The target was a SprT-like domain-containing protein.

Target sequence: MRDFPTSKRHKTTESDSKSDDEEPTFSDSMTDAELEAAIREYQEWVAENYPLDITLEGIPVDISTRLKRTAGKVSHIRGSDNVKRIRYAKKAYQKWGWEKFAETIRHELIHVHTIQNHQTGGHGRLFKAKVPDLDTTRHCESFASDDAKYKLFCTGCGTKVAEYFKKCKTVKNPDRYRSKCCKESLRVETQ

Starting binder sequence: ESLEERMARAASILRANGITVYETRAISEDSFDVYATFYSEDALDDALDALTLEGFDWYFAEEPQ

Predicted starting complex, target first:
């Protein structure tokens, strides 16, 4: 008999729970308490089902109402394996819904991995090596994309492929670059 | 924009958001550290958010104590 004193009873307690490895999904309209619980449950599932070597026990997780452009943040002690906190933007969840927000969770867990195994953060070589394996992106931490001054679109399919707040070389010379999706030229929209 | 200009701009953004920057240090030809103190995690979040808005690819760590 298994006892789940604080867990919702919606888990797979009624059948062969040991064989259930389906990715959990959650509502787009959860309360803060529900969201925090969902984040912790999803983090554990990712740790078990993605190629990460991490320990989540003892790492505080919370929701920030202050972050308006940054979707997540991992705090650590520089030069150590000590992950102090994982913080997620409530506004990113509200804007994106669970599925896109879950991409952010996977992104932040790469930081936990690099800190705990390599004592380094940031988006350098070690982080980038994990991005394809975690079904996430290096830059998903920014959710202020509607506020970006420059947006680049694939001319083949119309998909937004990049955005910038400043006029960088890609914005200045879009003809020199091609989209990854269609290998077509880029179109710049200035907001 | 040169590295020196990026360092100065990042420090300026942090200072405008209530962060006390006491040192900037070039690490490579395209990266640098900013050393600062902050009075709360909310203040830090606001300031880091401002860096995000300005397109900086920042990474946050606390100094060992």
């Amino acid at each position: 008999m298994r006892d789940f004193p604080t867990s919702k009873r919606h888990k797979t307690t009624e059948s062969d729970s040991k064989s259930d490895d389906e990715e959990p999904t959650f509502s787009d309209s959860m309360t803060d308490a529900e969201l925090e619980a969902a984040i912790r449950e999803y983090q554990e599932w990712v740790a078990e089902n993605y190629p990460l070597d991490i320990t989540l026990e003892g790492i505080p997780v919370d929701i920030s109402t202050r972050l308006k452009r940054t979707a997540g943040k991992v705090s650590h002690i520089r030069g150590s394996d000590n992950v102090k906190r994982i913080r997620y933007a409530k506004k990113a969840y509200q804007k994106w819904g669970w599925e896109k927000f879950a991409e952010t969770i996977r992104h932040e867990l790469i930081h936990v991995h690099t800190i705990q195994n390599h004592q380094t953060g940031g988006h350098g070589r070690l982080f980038k090596a994990k991005v394809p394996d975690l079904d996430t992106t290096r830059h998903c931490e920014s959710f202020a994309s509607d506020d970006a001054k420059y947006k680049l679109f694939c001319t083949g399919c119309g998909t937004k492929v990049a955005e910038y707040f400043k006029k960088c070389k890609t914005v200045k010379n879009p003809d020199r670059y091609r989209s990854k999706c269609c290998k077509e030229s880029l179109r710049v929209e200035t907001q | 924009e040169s590295l020196e200009e990026r360092m100065a701009r990042a420090a300026s953004i942090l200072r405008a958001n209530g962060i006390t920057v006491y040192e900037t240090r070039a690490i490579s030809e395209d990266s640098f550290d900013v050393y600062a103190t902050f009075y709360s995690e909310d203040a830090l979040d606001d300031a880091l958010d401002a860096l995000t808005l300005e397109g900086f690819d920042w990474y946050f760590a606390e100094e060992p104590q």

All structures and outcomes described here are model predictions, and none has been tested by experiment.

The first variant, L53E, was predicted to weaken binding greatly. In the starting design, L53 on the binder's second helix lay against target R69 and F165. The variant could not be placed on the target reliably, so its contacts were unknown. A charged carboxylate was probably a poor substitute for leucine beside an aromatic ring.

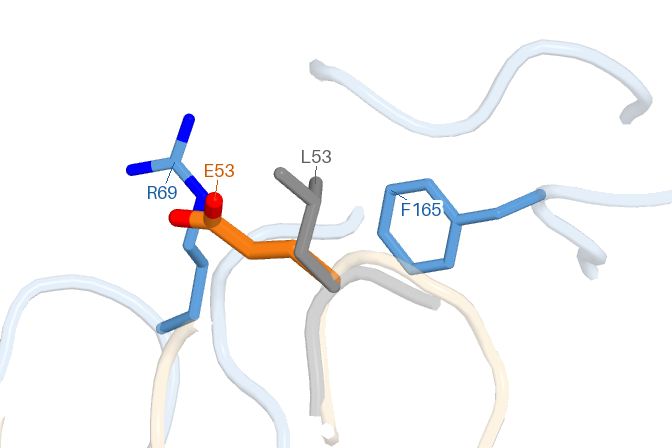
L53E laid onto the earlier pose near target R69 and F165, with the old side chain gray, the new one orange and target residues blue. The close-ups each come from a single predicted structure, whose polar contacts are dashed; the text goes by what most predictions agree on, which may be fewer bonds.

Y59S+F60V ranked better and became the parent sequence. The binder's loop residue Y59 had rested on target G121 and G122, which the smaller serine only grazed. In the binder's third strand, V60 kept the contact F60 had made with target S75 and added a backbone hydrogen bond to target H76. Valine favors strand geometry and may have helped align the backbones, though neither change was tested alone.

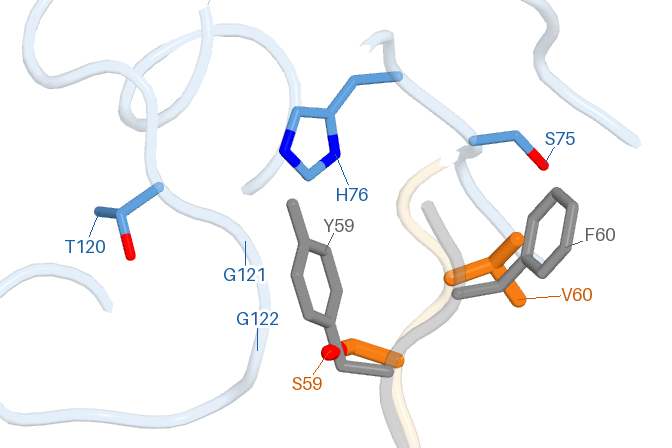
Y59S+F60V with target S75, H76, G121 and G122.

S59Q+P64N was strongly disfavored by the calculation and was dropped. Binder S59 had made little contact, while P64, near the end of the chain, had leaned on target I77. No dependable pose emerged. Losing proline's rigid, nonpolar ring was one possible cause, but its effect could not be separated from that of the longer side chain at 59.

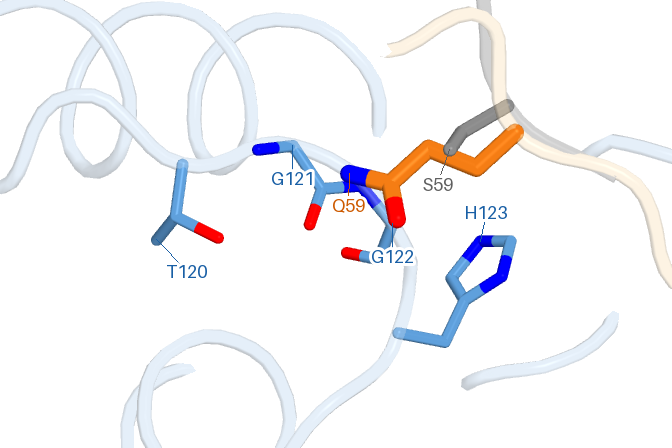
S59Q laid onto the earlier pose near target G121, G122 and H123.

L53E, now made in the new parent sequence, was predicted to bind more weakly. The glutamate stayed against target R69 and F165 and formed a salt bridge with R69, while binder V60 lost its contact with target S75. The new ion pair apparently did not repay the cost of putting a charge against the phenylalanine.

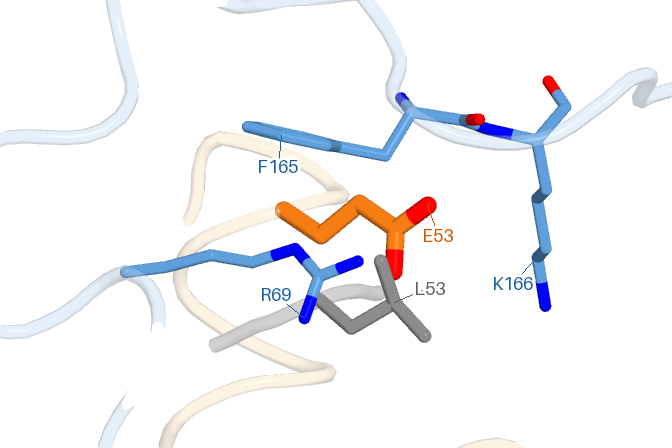
L53E with target R69, F165 and K166.

D45S was far inferior by the score. From the second helix, binder D45 had formed salt bridges with target K73 and R87, hydrogen-bonded to S64 and touched L67. With serine, the model found no convincing placement. A short, neutral side chain could not pair with those positive charges, which suggested that the acid was an anchor.

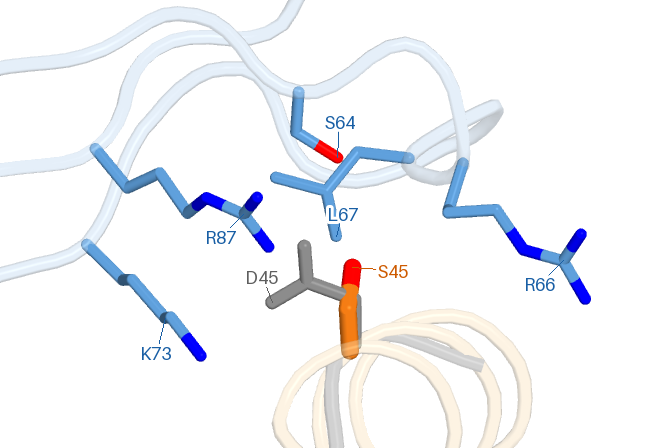
D45S laid onto the earlier pose among target S64, L67, K73 and R87.

L53Y+E63L ranked about level with the parent sequence and was not kept. The tyrosine covered target R69 and F165 as leucine had, while the change in the binder's last loop gave up the salt bridge from E63 to target R78. Binder A61 gained contact with target H76, and binder T52 lost contact with target S142. Both changes seemed tolerable, although opposing effects could have cancelled.

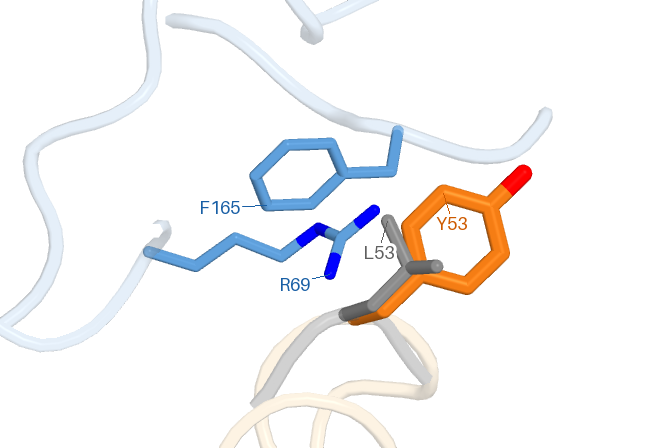
L53Y with target R69 and F165.

D42T+E62N ranked far worse. Binder D42 had touched target R66 and formed a salt bridge with R87. Binder E62 had paired its backbone with target H76 and R78 and lain against K84. The variant's pose was too uncertain to interpret. Removing acids from such a basic surface plausibly reduced the attraction, but the blame could not be assigned to either change.

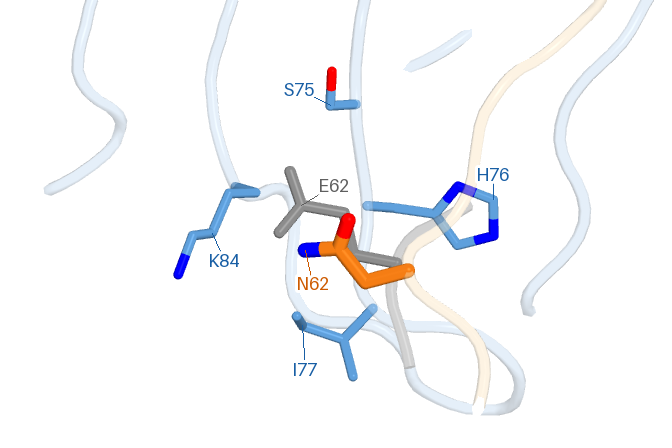
E62N laid onto the earlier pose near target S75, H76, I77 and K84.

L53M left predicted binding essentially unchanged, so leucine stayed. Methionine held on to target F165 but no longer touched R69, and elsewhere binder Y35 gained a hydrogen bond to target R78. Together with the earlier variants, this suggested that position 53 accepted uncharged, largely hydrophobic side chains of several shapes.

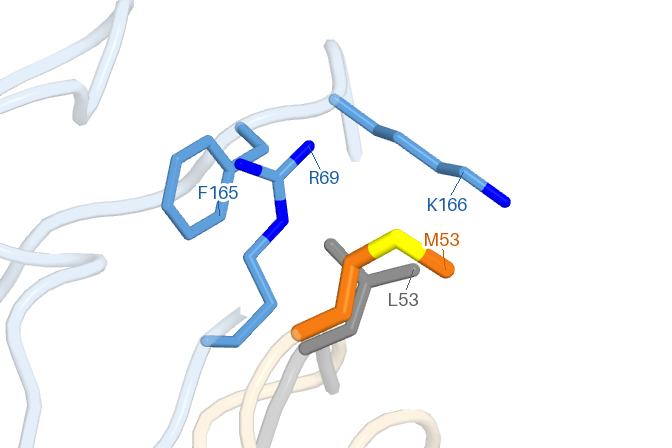
L53M with target R69, F165 and K166.

D42W+D45E was disfavored by the calculation. Tryptophan still lay against target R66 but could not replace the salt bridge from binder D42 to target R87. E45 preserved the aspartate's interactions and also reached target R66. Elsewhere, binder A61 gained contact with target H76, while binder E41 no longer lay against target R85. The lost charge at 42 was a plausible cause, though the longer acid at 45 may also have contributed.

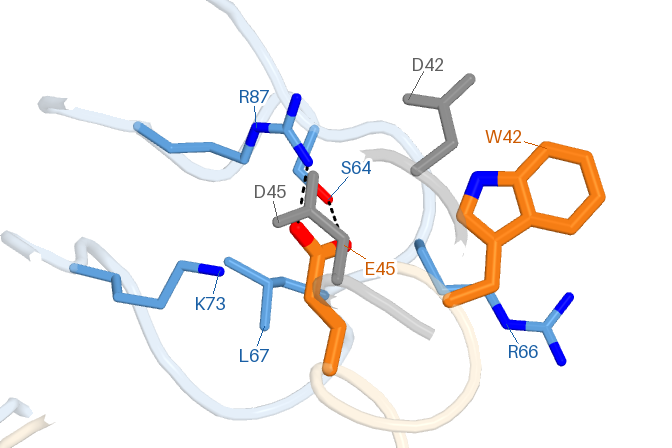
D42W+D45E with target S64, R66, L67, K73 and R87.

L44K+E63K was neither superior nor inferior by the score, and the parent sequence stood. Binder position 44, on the second helix, only skirted the target with either side chain. K63 lost the salt bridge to target R78 and merely brushed I77. Binder D42 also lost its salt bridge to target R87, while A61 gained contact with target H76. The lysines were probably tolerated because neither pressed into the basic surface.

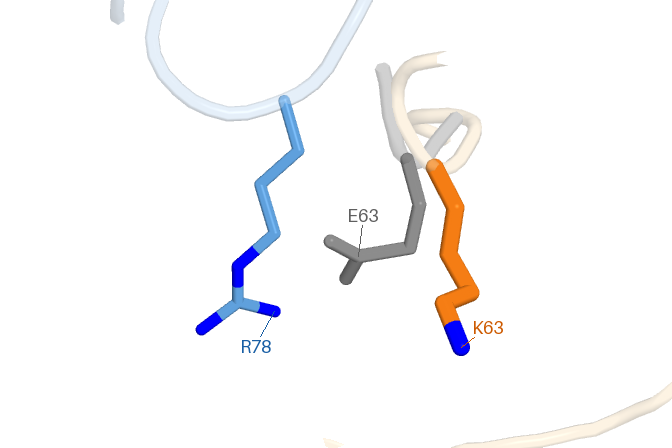
E63K with target R78.

F38K+E63L was predicted to strengthen binding and became the parent sequence. Binder loop position 38 had no lasting target contact before or after, and L63 again gave up the salt bridge to target R78. Binder Y35 gained a hydrogen bond to that arginine, and A61 gained contact with target H76. These gains had also appeared in variants that did not improve, so the contacts did not explain the result, and neither change could be credited alone.

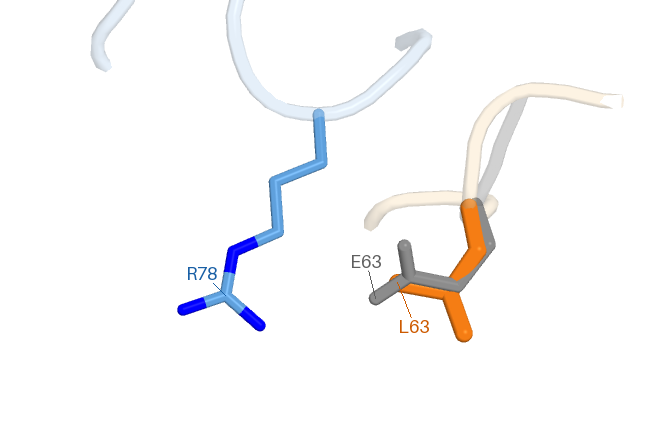
E63L with target R78.

D33K+D49E was predicted to bind much more weakly. In the binder's second strand, D33 had formed a salt bridge with target R78, and lysine put a like charge there instead. On the second helix, E49 kept the aspartate's hydrogen bonds to the backbone of target K68, R69 and T70. However, binder T52 lost its hydrogen bond to target T70 and its contact with S142, and binder D57 lost its hydrogen bond to target H123. Repulsion, displacement by the longer acid, or both could have been responsible.

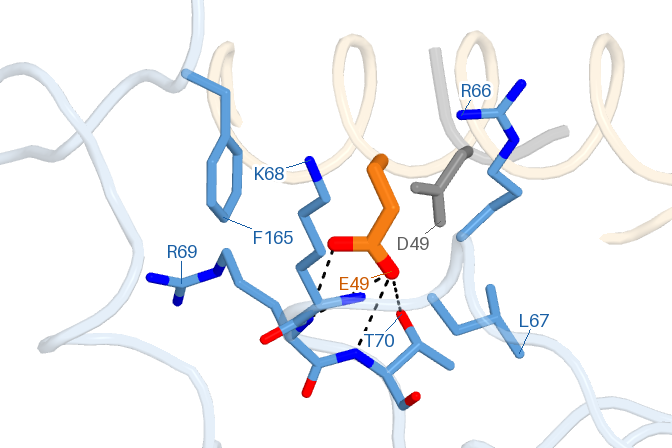
D49E with target L67, K68, R69 and T70.

T37P was superior by the score and was carried forward. Neither threonine nor proline made steady target contact from this binder loop, but the pose shifted. Proline restricts the backbone and may have steadied the loop in a useful shape, although direct contacts offered no explanation.

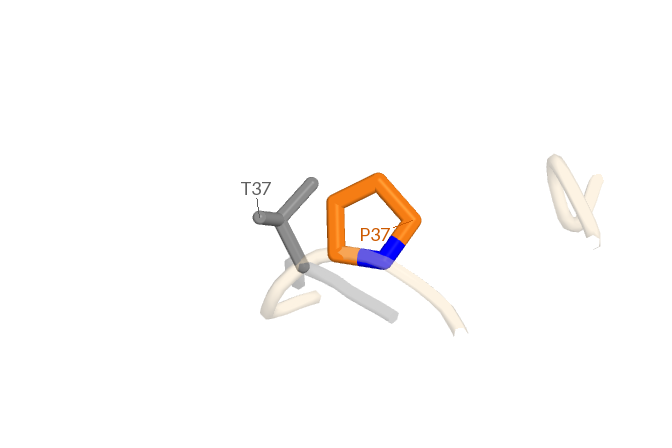
T37P, with no target residue close enough to be drawn.

T52D was predicted to weaken binding. On the second helix, binder T52 had hydrogen-bonded to target T70 and nestled against R69 and S142. Aspartate traded all this for a salt bridge with R69, and the pose moved. Binder E54 gained a salt bridge to target K166, and V60 paired its backbone with target H76. Meanwhile, binder E41 lost its backbone hydrogen bond to target R87, and D57 no longer lay against target H123. Threonine's close fit seemed to be worth more than the added ion pairs.

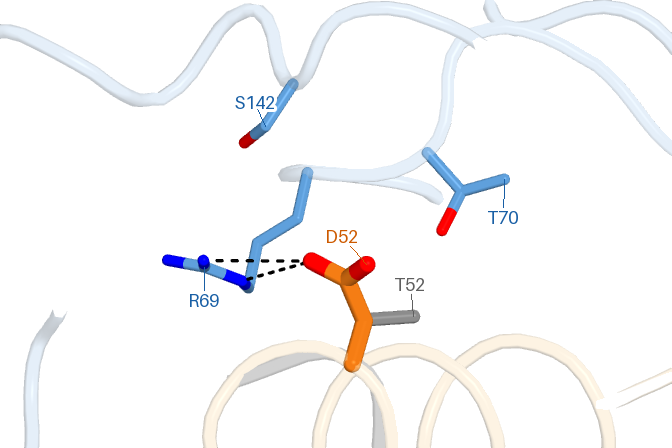
T52D with target R69, T70 and S142, the old binder laid onto the new pose.

D49E+A61R ranked far worse. Binder E49 again kept its hydrogen bonds, but no longer lay against target R69. In the third strand, A61 had fitted against target H76 and R78, and arginine kept the H76 contact while bringing a positive charge close to R78. The pose shifted, placing binder K38 near the like-charged target K84. Binder D42 and D46 engaged target R66 more closely, but E41 and D45 lost interactions with target R87, as did D57 with target H123. Both D49E variants also put a positive charge near target R78, so the cost of the longer acid itself remained unresolved.

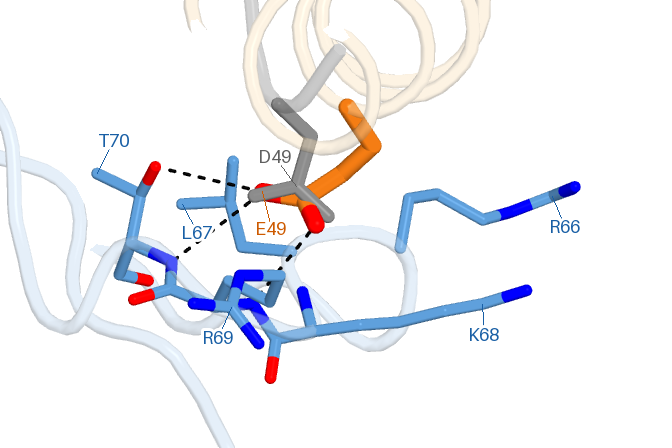
D49E with target L67, K68, R69 and T70.

The best design combined T37P+F38K+Y59S+F60V+E63L. It ranked far better than the starting design, and its interface was predicted with confidence.

Final binder sequence: ESLEERMARAASILRANGITVYETRAISEDSFDVYAPKYSEDALDDALDALTLEGFDWSVAELPQ

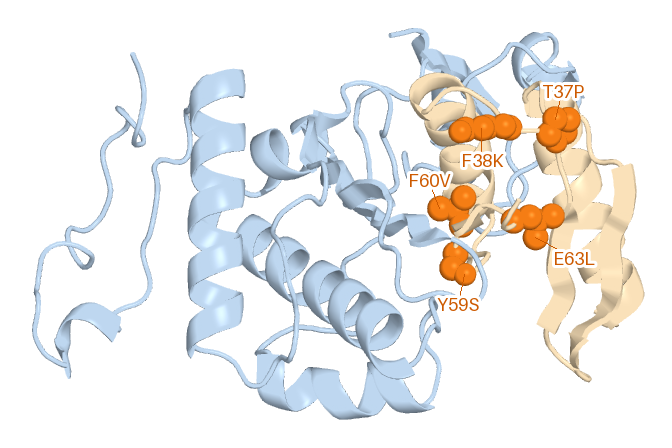
The final complex, with the target pale blue, the binder pale orange and the side chains that differ from the start shown as orange spheres.

Overall, the predictions favored a binder that met this basic surface with well-placed acids. Binder E41, D42, D45 and D46 paired with the cluster of target R66, K73, R85 and R87, with the clearest evidence for keeping the acid at 45. Binder D49 gripped the backbone of the target's K68 to T70 loop, D33 paired with target R78, and D57 hydrogen-bonded to target H123. The calculation preferred threonine to aspartate at binder position 52, and a largely hydrophobic residue at 53 against target F165, while binder W58 covered target T70 and K73.

Along the target strand, the favored design had compact V60 and A61, backbone pairing through E62, and P64 against target I77. It needed neither a large side chain at binder position 59 nor an acid at 63, and it benefited from proline at 37, outside the contact surface. The predictions argued against removing the helix's acids, placing positive charges at binder positions 33 or 61 beside target R78, and trading the close contacts at 52 or 53 for a salt bridge.